Mutations in a nanobody designed against a bacterial allene oxide cyclase barrel-like domain-containing protein

The starting design is a 124-residue nanobody modelled against a bacterial allene oxide cyclase barrel-like domain-containing protein, possibly represented by a single domain.

Target: MRTSHLVATATLALGLVAGTGGTAWAGGVERFTLPDEQFPVDNPCTGASTLLTLTDQQLLVREAEDGNGAFHITQHVAADWHTEDGFSGRFRDNFGVTDADPGTFTDFVLHQQVRFVGRNASGRVAKFRGSYVVRQTPDGPRAQVEFEEATCVGR

Starting design: QVQLVESGGGLVQAGGSLTLSCVASGRLFFMYPIGWFRQAPGKEREFVAAIYLLSGRTNYADSVKGRFTISRDDAKNTVYLQMNSLKPEETAVYYCAASRQYDDSDDPDDYEYWGQGTQVTVSS

This is the structural model for those sequences.
């Protein structure tokens, strides 16, 4: 991981970037779609392993200049998820990664602590906590989740 | 957002070579997968080649492998398509396009931003 890839808090509203210098794109904004991913997870509500699928993974990218004229990027991620055994939800991070040098972005890695909170049809709630990581691969950026703990909350 | 402008098209004899350029605007240019497509009269747009700017990986249609090379010049925000050993059936309007998806795709519907096109005519 390059040291220029920082975890930072970003609250992002699309379209707020309109440039104060008279250009709409002075702080450019774009939304990218990452591929679907699947990972095994131990479901705390069932006691069994299941597959968790990430879908509709969105990477929102905002560029900006700081007060010193340096260029940087903030990133925000969100995704839908579901498990084969019937749990589902949506996560989004509450902050992004800032890269102060766009030339280093070709090796970027996004690393965020995330919580997957979702429920099944009977109202049981599963909570998974882990690290959401986007790494550059030969096929482009790919997401990976490293689950650290999980708990089940009653109906 | 990215804007794309192609250039370098023209008339060339079969077996000849031509280099197309796609100049892109915007600071986020380096994040977009860039593809080249072509459209012959009466046909659908067809994938030619792509370069994945974040990874630098390239992908080519089977019909052009070994003859065409896609490359980039970051200082000029430009993607090139070097076309060698051109055949008359490669006469078409060539387009560059940018995708917002990091999946490999040869489907034009997966590309969001398009240039105006540049005509390539290969005479027999």

Both chains are numbered sequentially, without an antibody numbering scheme. CDR1 lies against a largely hydrophobic target surface that includes F32, V61 and F105. CDR2 reaches the target's F105 and its loop around P138, while CDR3 runs along the target's E30 to P35. All structures and binding changes here are computed predictions, unconfirmed by measurement. Each variant is built on and compared with the baseline, the best design up to that point.

1. L54V changes a CDR2 leucine that rests against target F105, T106 and F108. Introducing it sharply lowers predicted affinity, and the baseline stands. No reliable binding arrangement emerges. Valine is shorter and branches nearer the backbone, so it probably cannot reach this hydrophobic patch.

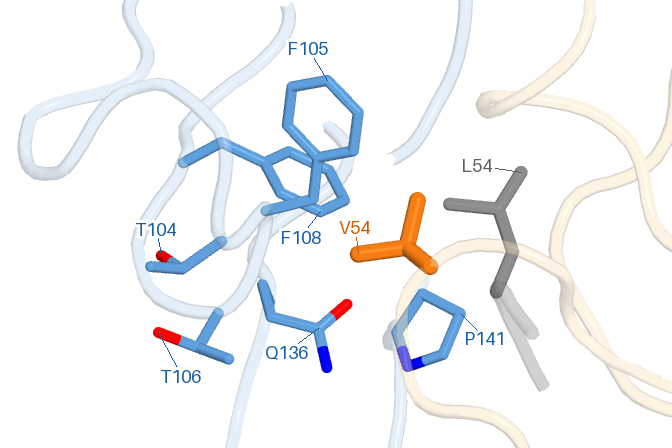
L54V near target F105, T106 and F108, with the old side chain gray, the new one orange and target residues blue. Here and below, any dashes link polar atoms that lie close in one sampled model; the description keeps to bonds found in a majority of the models.

2. L53A trims a CDR2 residue with no consistent target contact. The binder bearing it is predicted to stick better than the baseline and replaces it. A53 only grazes target G140, and packing against target D139 passes from binder R57 to Y52. Removing bulk may let the loop settle differently.

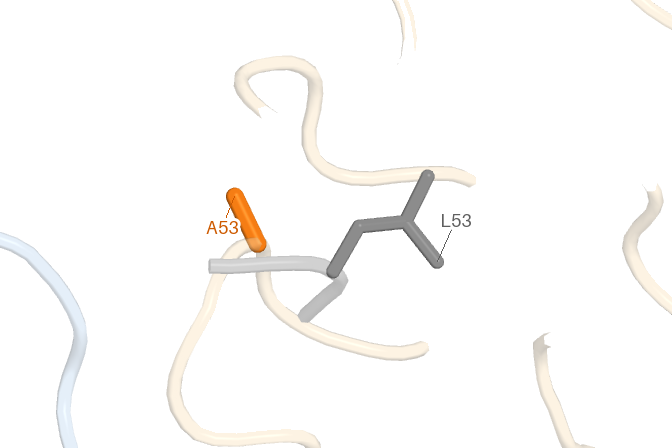
L53A, with no target residue close enough to draw.

3. G56T adds a side chain at another CDR2 position lacking steady contact. The variant's computed affinity is higher, and the mutation is kept. T56 also stays clear of the target. Binder R57 regains its packing on target D139, but binder L54 loses a backbone hydrogen bond to target Q136, and binder S55 loses its packing and hydrogen bond with target P138. These contacts do not explain the gain.

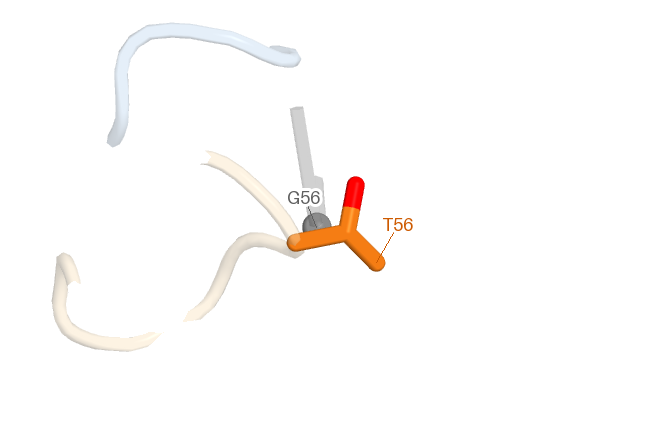
G56T, with no target residue in drawing range.

4. M31F replaces a CDR1 methionine lying against target F32 and V61. It lowers predicted affinity and is dropped. The ring keeps those partners and adds target I73 and Q75, while the binder shifts, bringing its Y52 against target G140 and its L54 against target V109. Despite the added contacts, a rigid ring may fit less comfortably than flexible methionine.

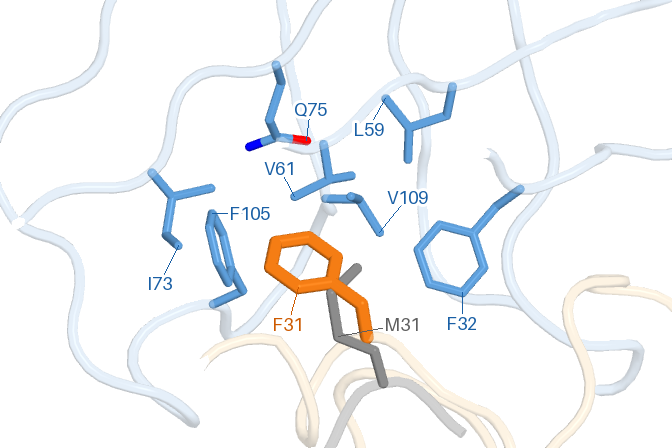
M31F among target F32, V61, I73 and Q75.

5. Y102M alters a CDR3 tyrosine that contacts target F32, L34 and P141 and pairs its backbone with target T33. The variant is expected to bind about as well as the baseline, which is retained. Methionine preserves all these interactions. The binder moves, gaining a backbone hydrogen bond from its R27 to target E63, while its L54 and R57 lose packing on target P141 and D139, respectively. Hydrophobic bulk appears sufficient at position 102.

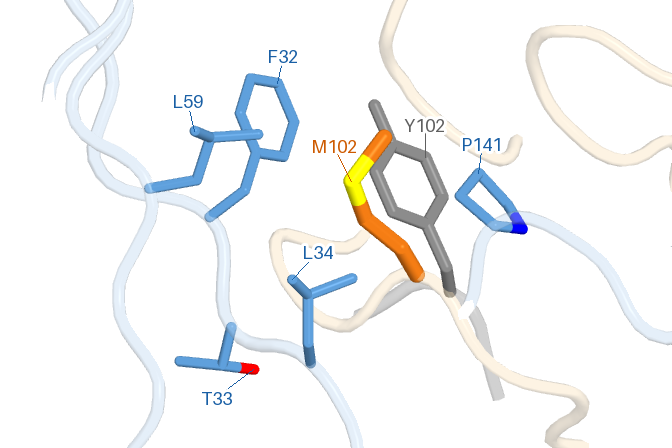
Y102M near target F32, T33, L34 and P141, with the old binder laid onto the new pose.

6. Y113K replaces a CDR3 tyrosine that lies against and hydrogen-bonds to target E30. Modelled affinity is lower, so tyrosine stays. Although opposite in charge to the glutamate, K113 makes no lasting contact. Binder Q1 and L28 also lose target V29, and binder Y52 loses target D139, though binder L28 and R100 pick up target E30 and F32, respectively. A mobile lysine seems a poor substitute for a well-placed ring and hydroxyl.

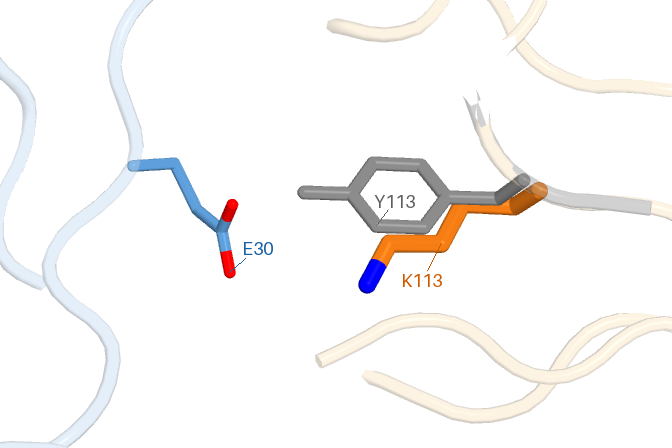
Y113K beside target E30.

7. Y32L changes a CDR1 tyrosine that hydrogen-bonds to target E30 and packs against target E30 and F32. It greatly reduces predicted affinity and is discarded. The binder can no longer be placed with confidence. Leucine probably lacks the broad, flat surface needed against these residues.

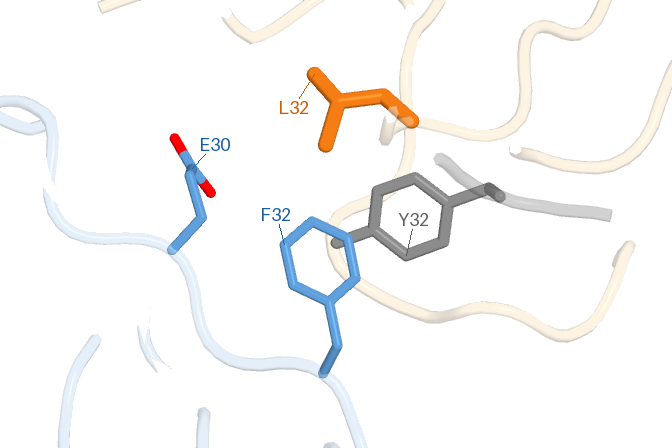
Y32L near target E30 and F32.

8. Y52P and S55G are made together in CDR2, where Y52 rests on target D139 and S55 brushes target T137, P138 and G140. The double variant is predicted to bind better and becomes the baseline. Both positions keep their contacts, and binder T56 and R57 gain backbone-to-backbone hydrogen bonds with target P138. Proline's rigidity and glycine's freedom may reshape the loop for this pairing, but their contributions cannot be separated.

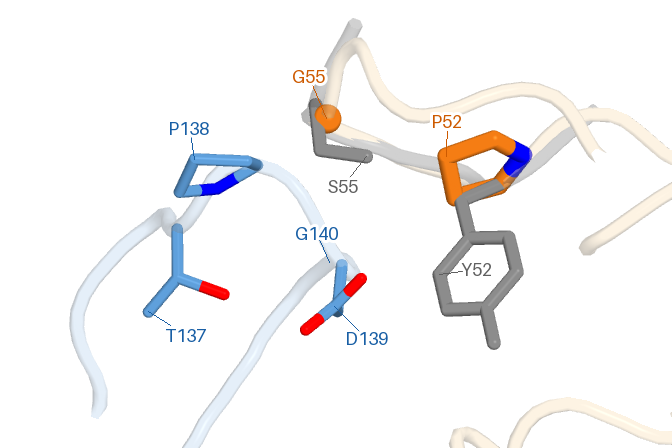
Y52P and S55G beside target T137 to G140, with the old binder laid onto the new pose.

9. Y32M and G55V alter the CDR1 tyrosine on target E30 and F32 and the CDR2 glycine skimming target T137, P138 and G140. Computed affinity is far lower, and neither is kept. No dependable pose is found. Loss of the ring, as in Y32L, or crowding of the loop by valine could each be responsible.

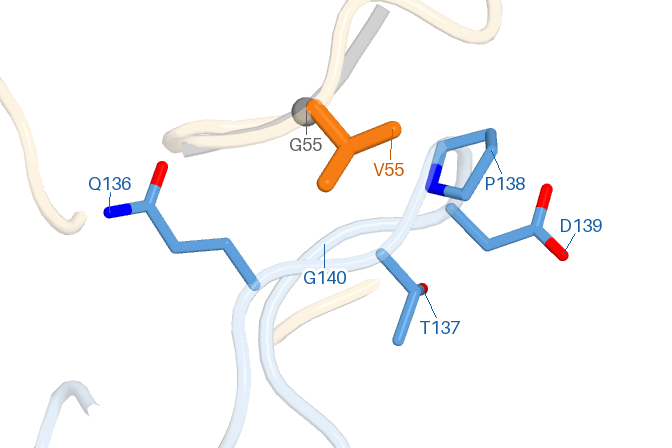
G55V near target T137, P138 and G140, with the variant laid onto the earlier design's pose.

10. D103N neutralizes a CDR3 aspartate that sits against target P35. It leaves predicted affinity about the same and is not adopted. The similarly sized asparagine keeps that contact, suggesting that the charge contributes little.

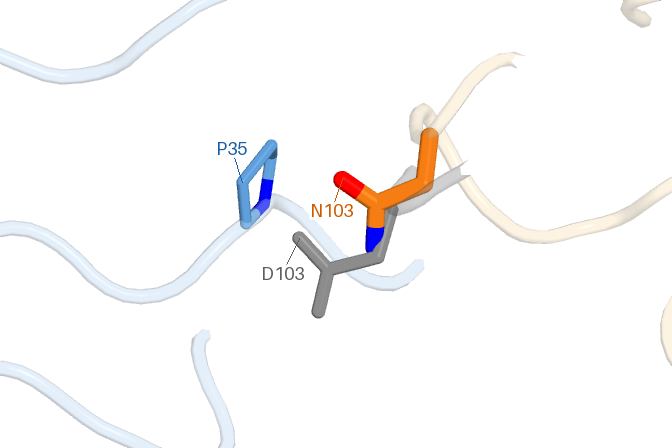
D103N beside target P35.

11. L54H and D103V change the CDR2 leucine, now against target F105, Q136 and P141, and the CDR3 aspartate on target P35. This binder is expected to stick far less well, and the baseline stands. H54 keeps target F105 and Q136 but loses P141, V103 scarcely reaches target P35, and binder L28 leaves target V29. A polar ring in a hydrophobic site and looser CDR3 packing are both plausible causes, and neither is isolated.

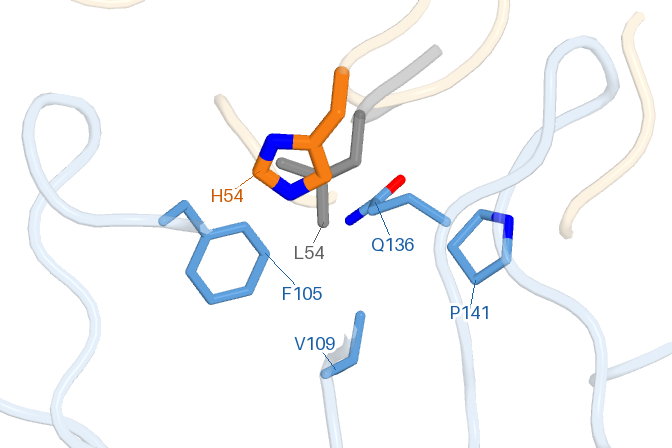
L54H among target F105, V109, Q136 and P141.

12. Y32F removes the hydroxyl from the CDR1 tyrosine that hydrogen-bonds to target E30 and contacts target F32. Modelled affinity is essentially unchanged, and the baseline keeps tyrosine. The ring still packs on both target residues, though the hydrogen bond disappears and binder Q1 and L28 lose target V29. Set beside Y32L, this suggests that the aromatic ring matters more than the hydroxyl.

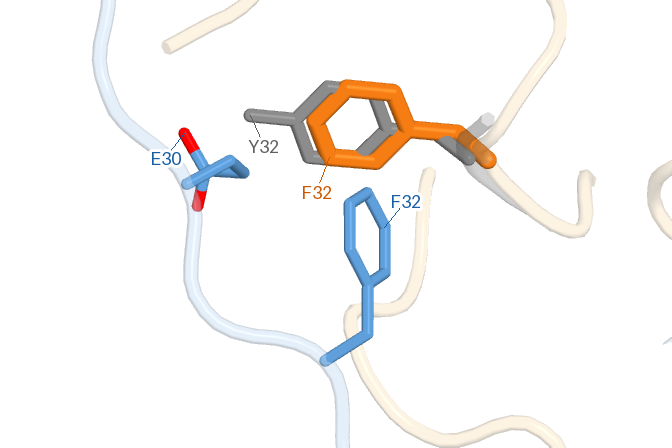
Y32F near target E30 and F32.

13. G55Y and S99N enlarge the CDR2 glycine beside target T137, P138 and G140 and a CDR3 serine that just reaches target F32. Together they steeply lower predicted affinity and are dropped. The complex has no well-defined pose. Either larger side chain could crowd the interface. Like G55V, G55Y comes with a second mutation, so its own effect is uncertain.

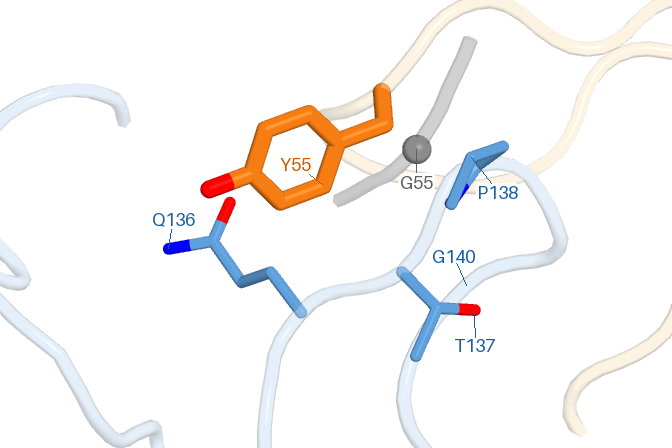
G55Y near target T137, P138 and G140, with the variant laid onto the earlier design's pose.

14. D103E lengthens the CDR3 aspartate on target P35 by a methylene group. The variant is predicted to bind much more weakly and is set aside. E103 still packs on target P35, so the contacts leave the drop unexplained. Since asparagine is tolerated, length may matter more than charge.

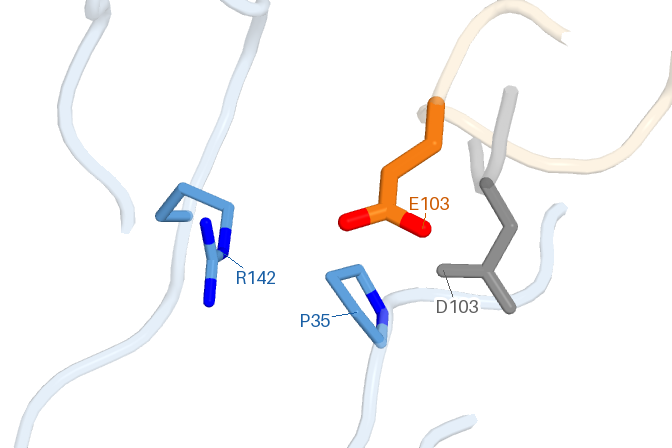
D103E near target P35 and R142.

15. G26N and L54D change a CDR1 glycine without steady contact and the CDR2 leucine on target F105, Q136 and P141. Computed affinity is far lower, and the baseline is retained. No convincing pose results. A charged group in the leucine's hydrophobic site is a likely cause, although G26N may contribute.

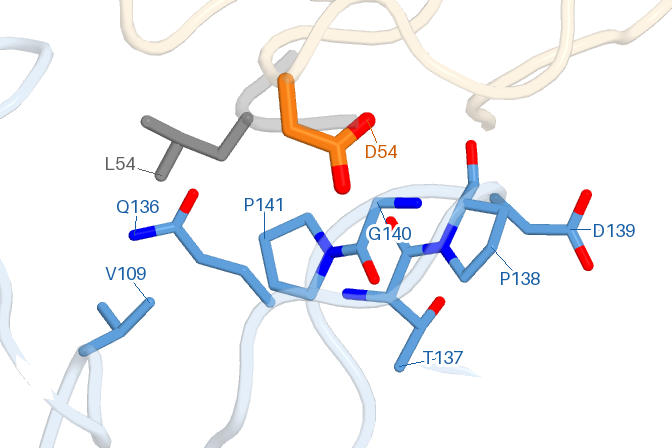
L54D near target V109, Q136 and P141, with the variant laid onto the earlier design's pose.

The best design overall is variant 8, carrying Y52P, L53A, S55G and G56T, all in CDR2. Its interface is modelled with confidence, and it is predicted to bind far better than the starting design.

Final design: QVQLVESGGGLVQAGGSLTLSCVASGRLFFMYPIGWFRQAPGKEREFVAAIPALGTRTNYADSVKGRFTISRDDAKNTVYLQMNSLKPEETAVYYCAASRQYDDSDDPDDYEYWGQGTQVTVSS

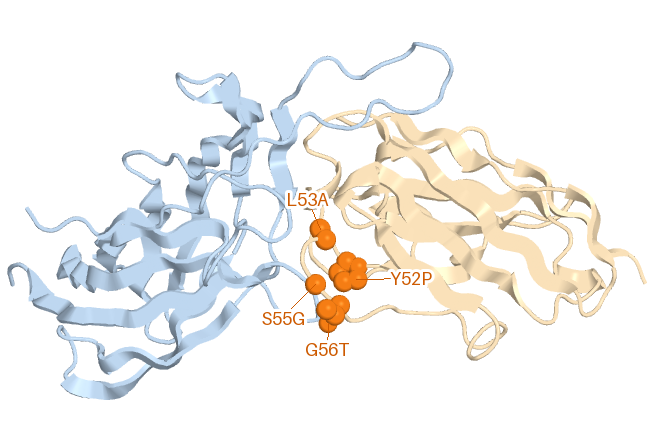
The final complex, with the target pale blue, the binder pale orange and side chains that differ from the start as orange spheres.

Against this target, the predictions favor an aromatic ring at binder position 32, covering target E30 and F32, and leucine at 54, against target F105 and P141. They favor tyrosine over lysine at 113 and methionine over phenylalanine at 31. Binder position 102 accepts tyrosine or methionine, and 103 accepts aspartate or asparagine. In CDR2, they prefer P52, A53, G55 and T56, a loop whose backbone hydrogen-bonds to target P138. Binder R27, R57 and R100, never varied, form salt bridges with target E63 and E65, D139, and E30, respectively. The predictions argue against losing the ring at 32, shortening 54 or placing glutamate at 103. Polar residues at 54 and bulky ones at 55 also look unfavorable, though they appear only alongside other mutations.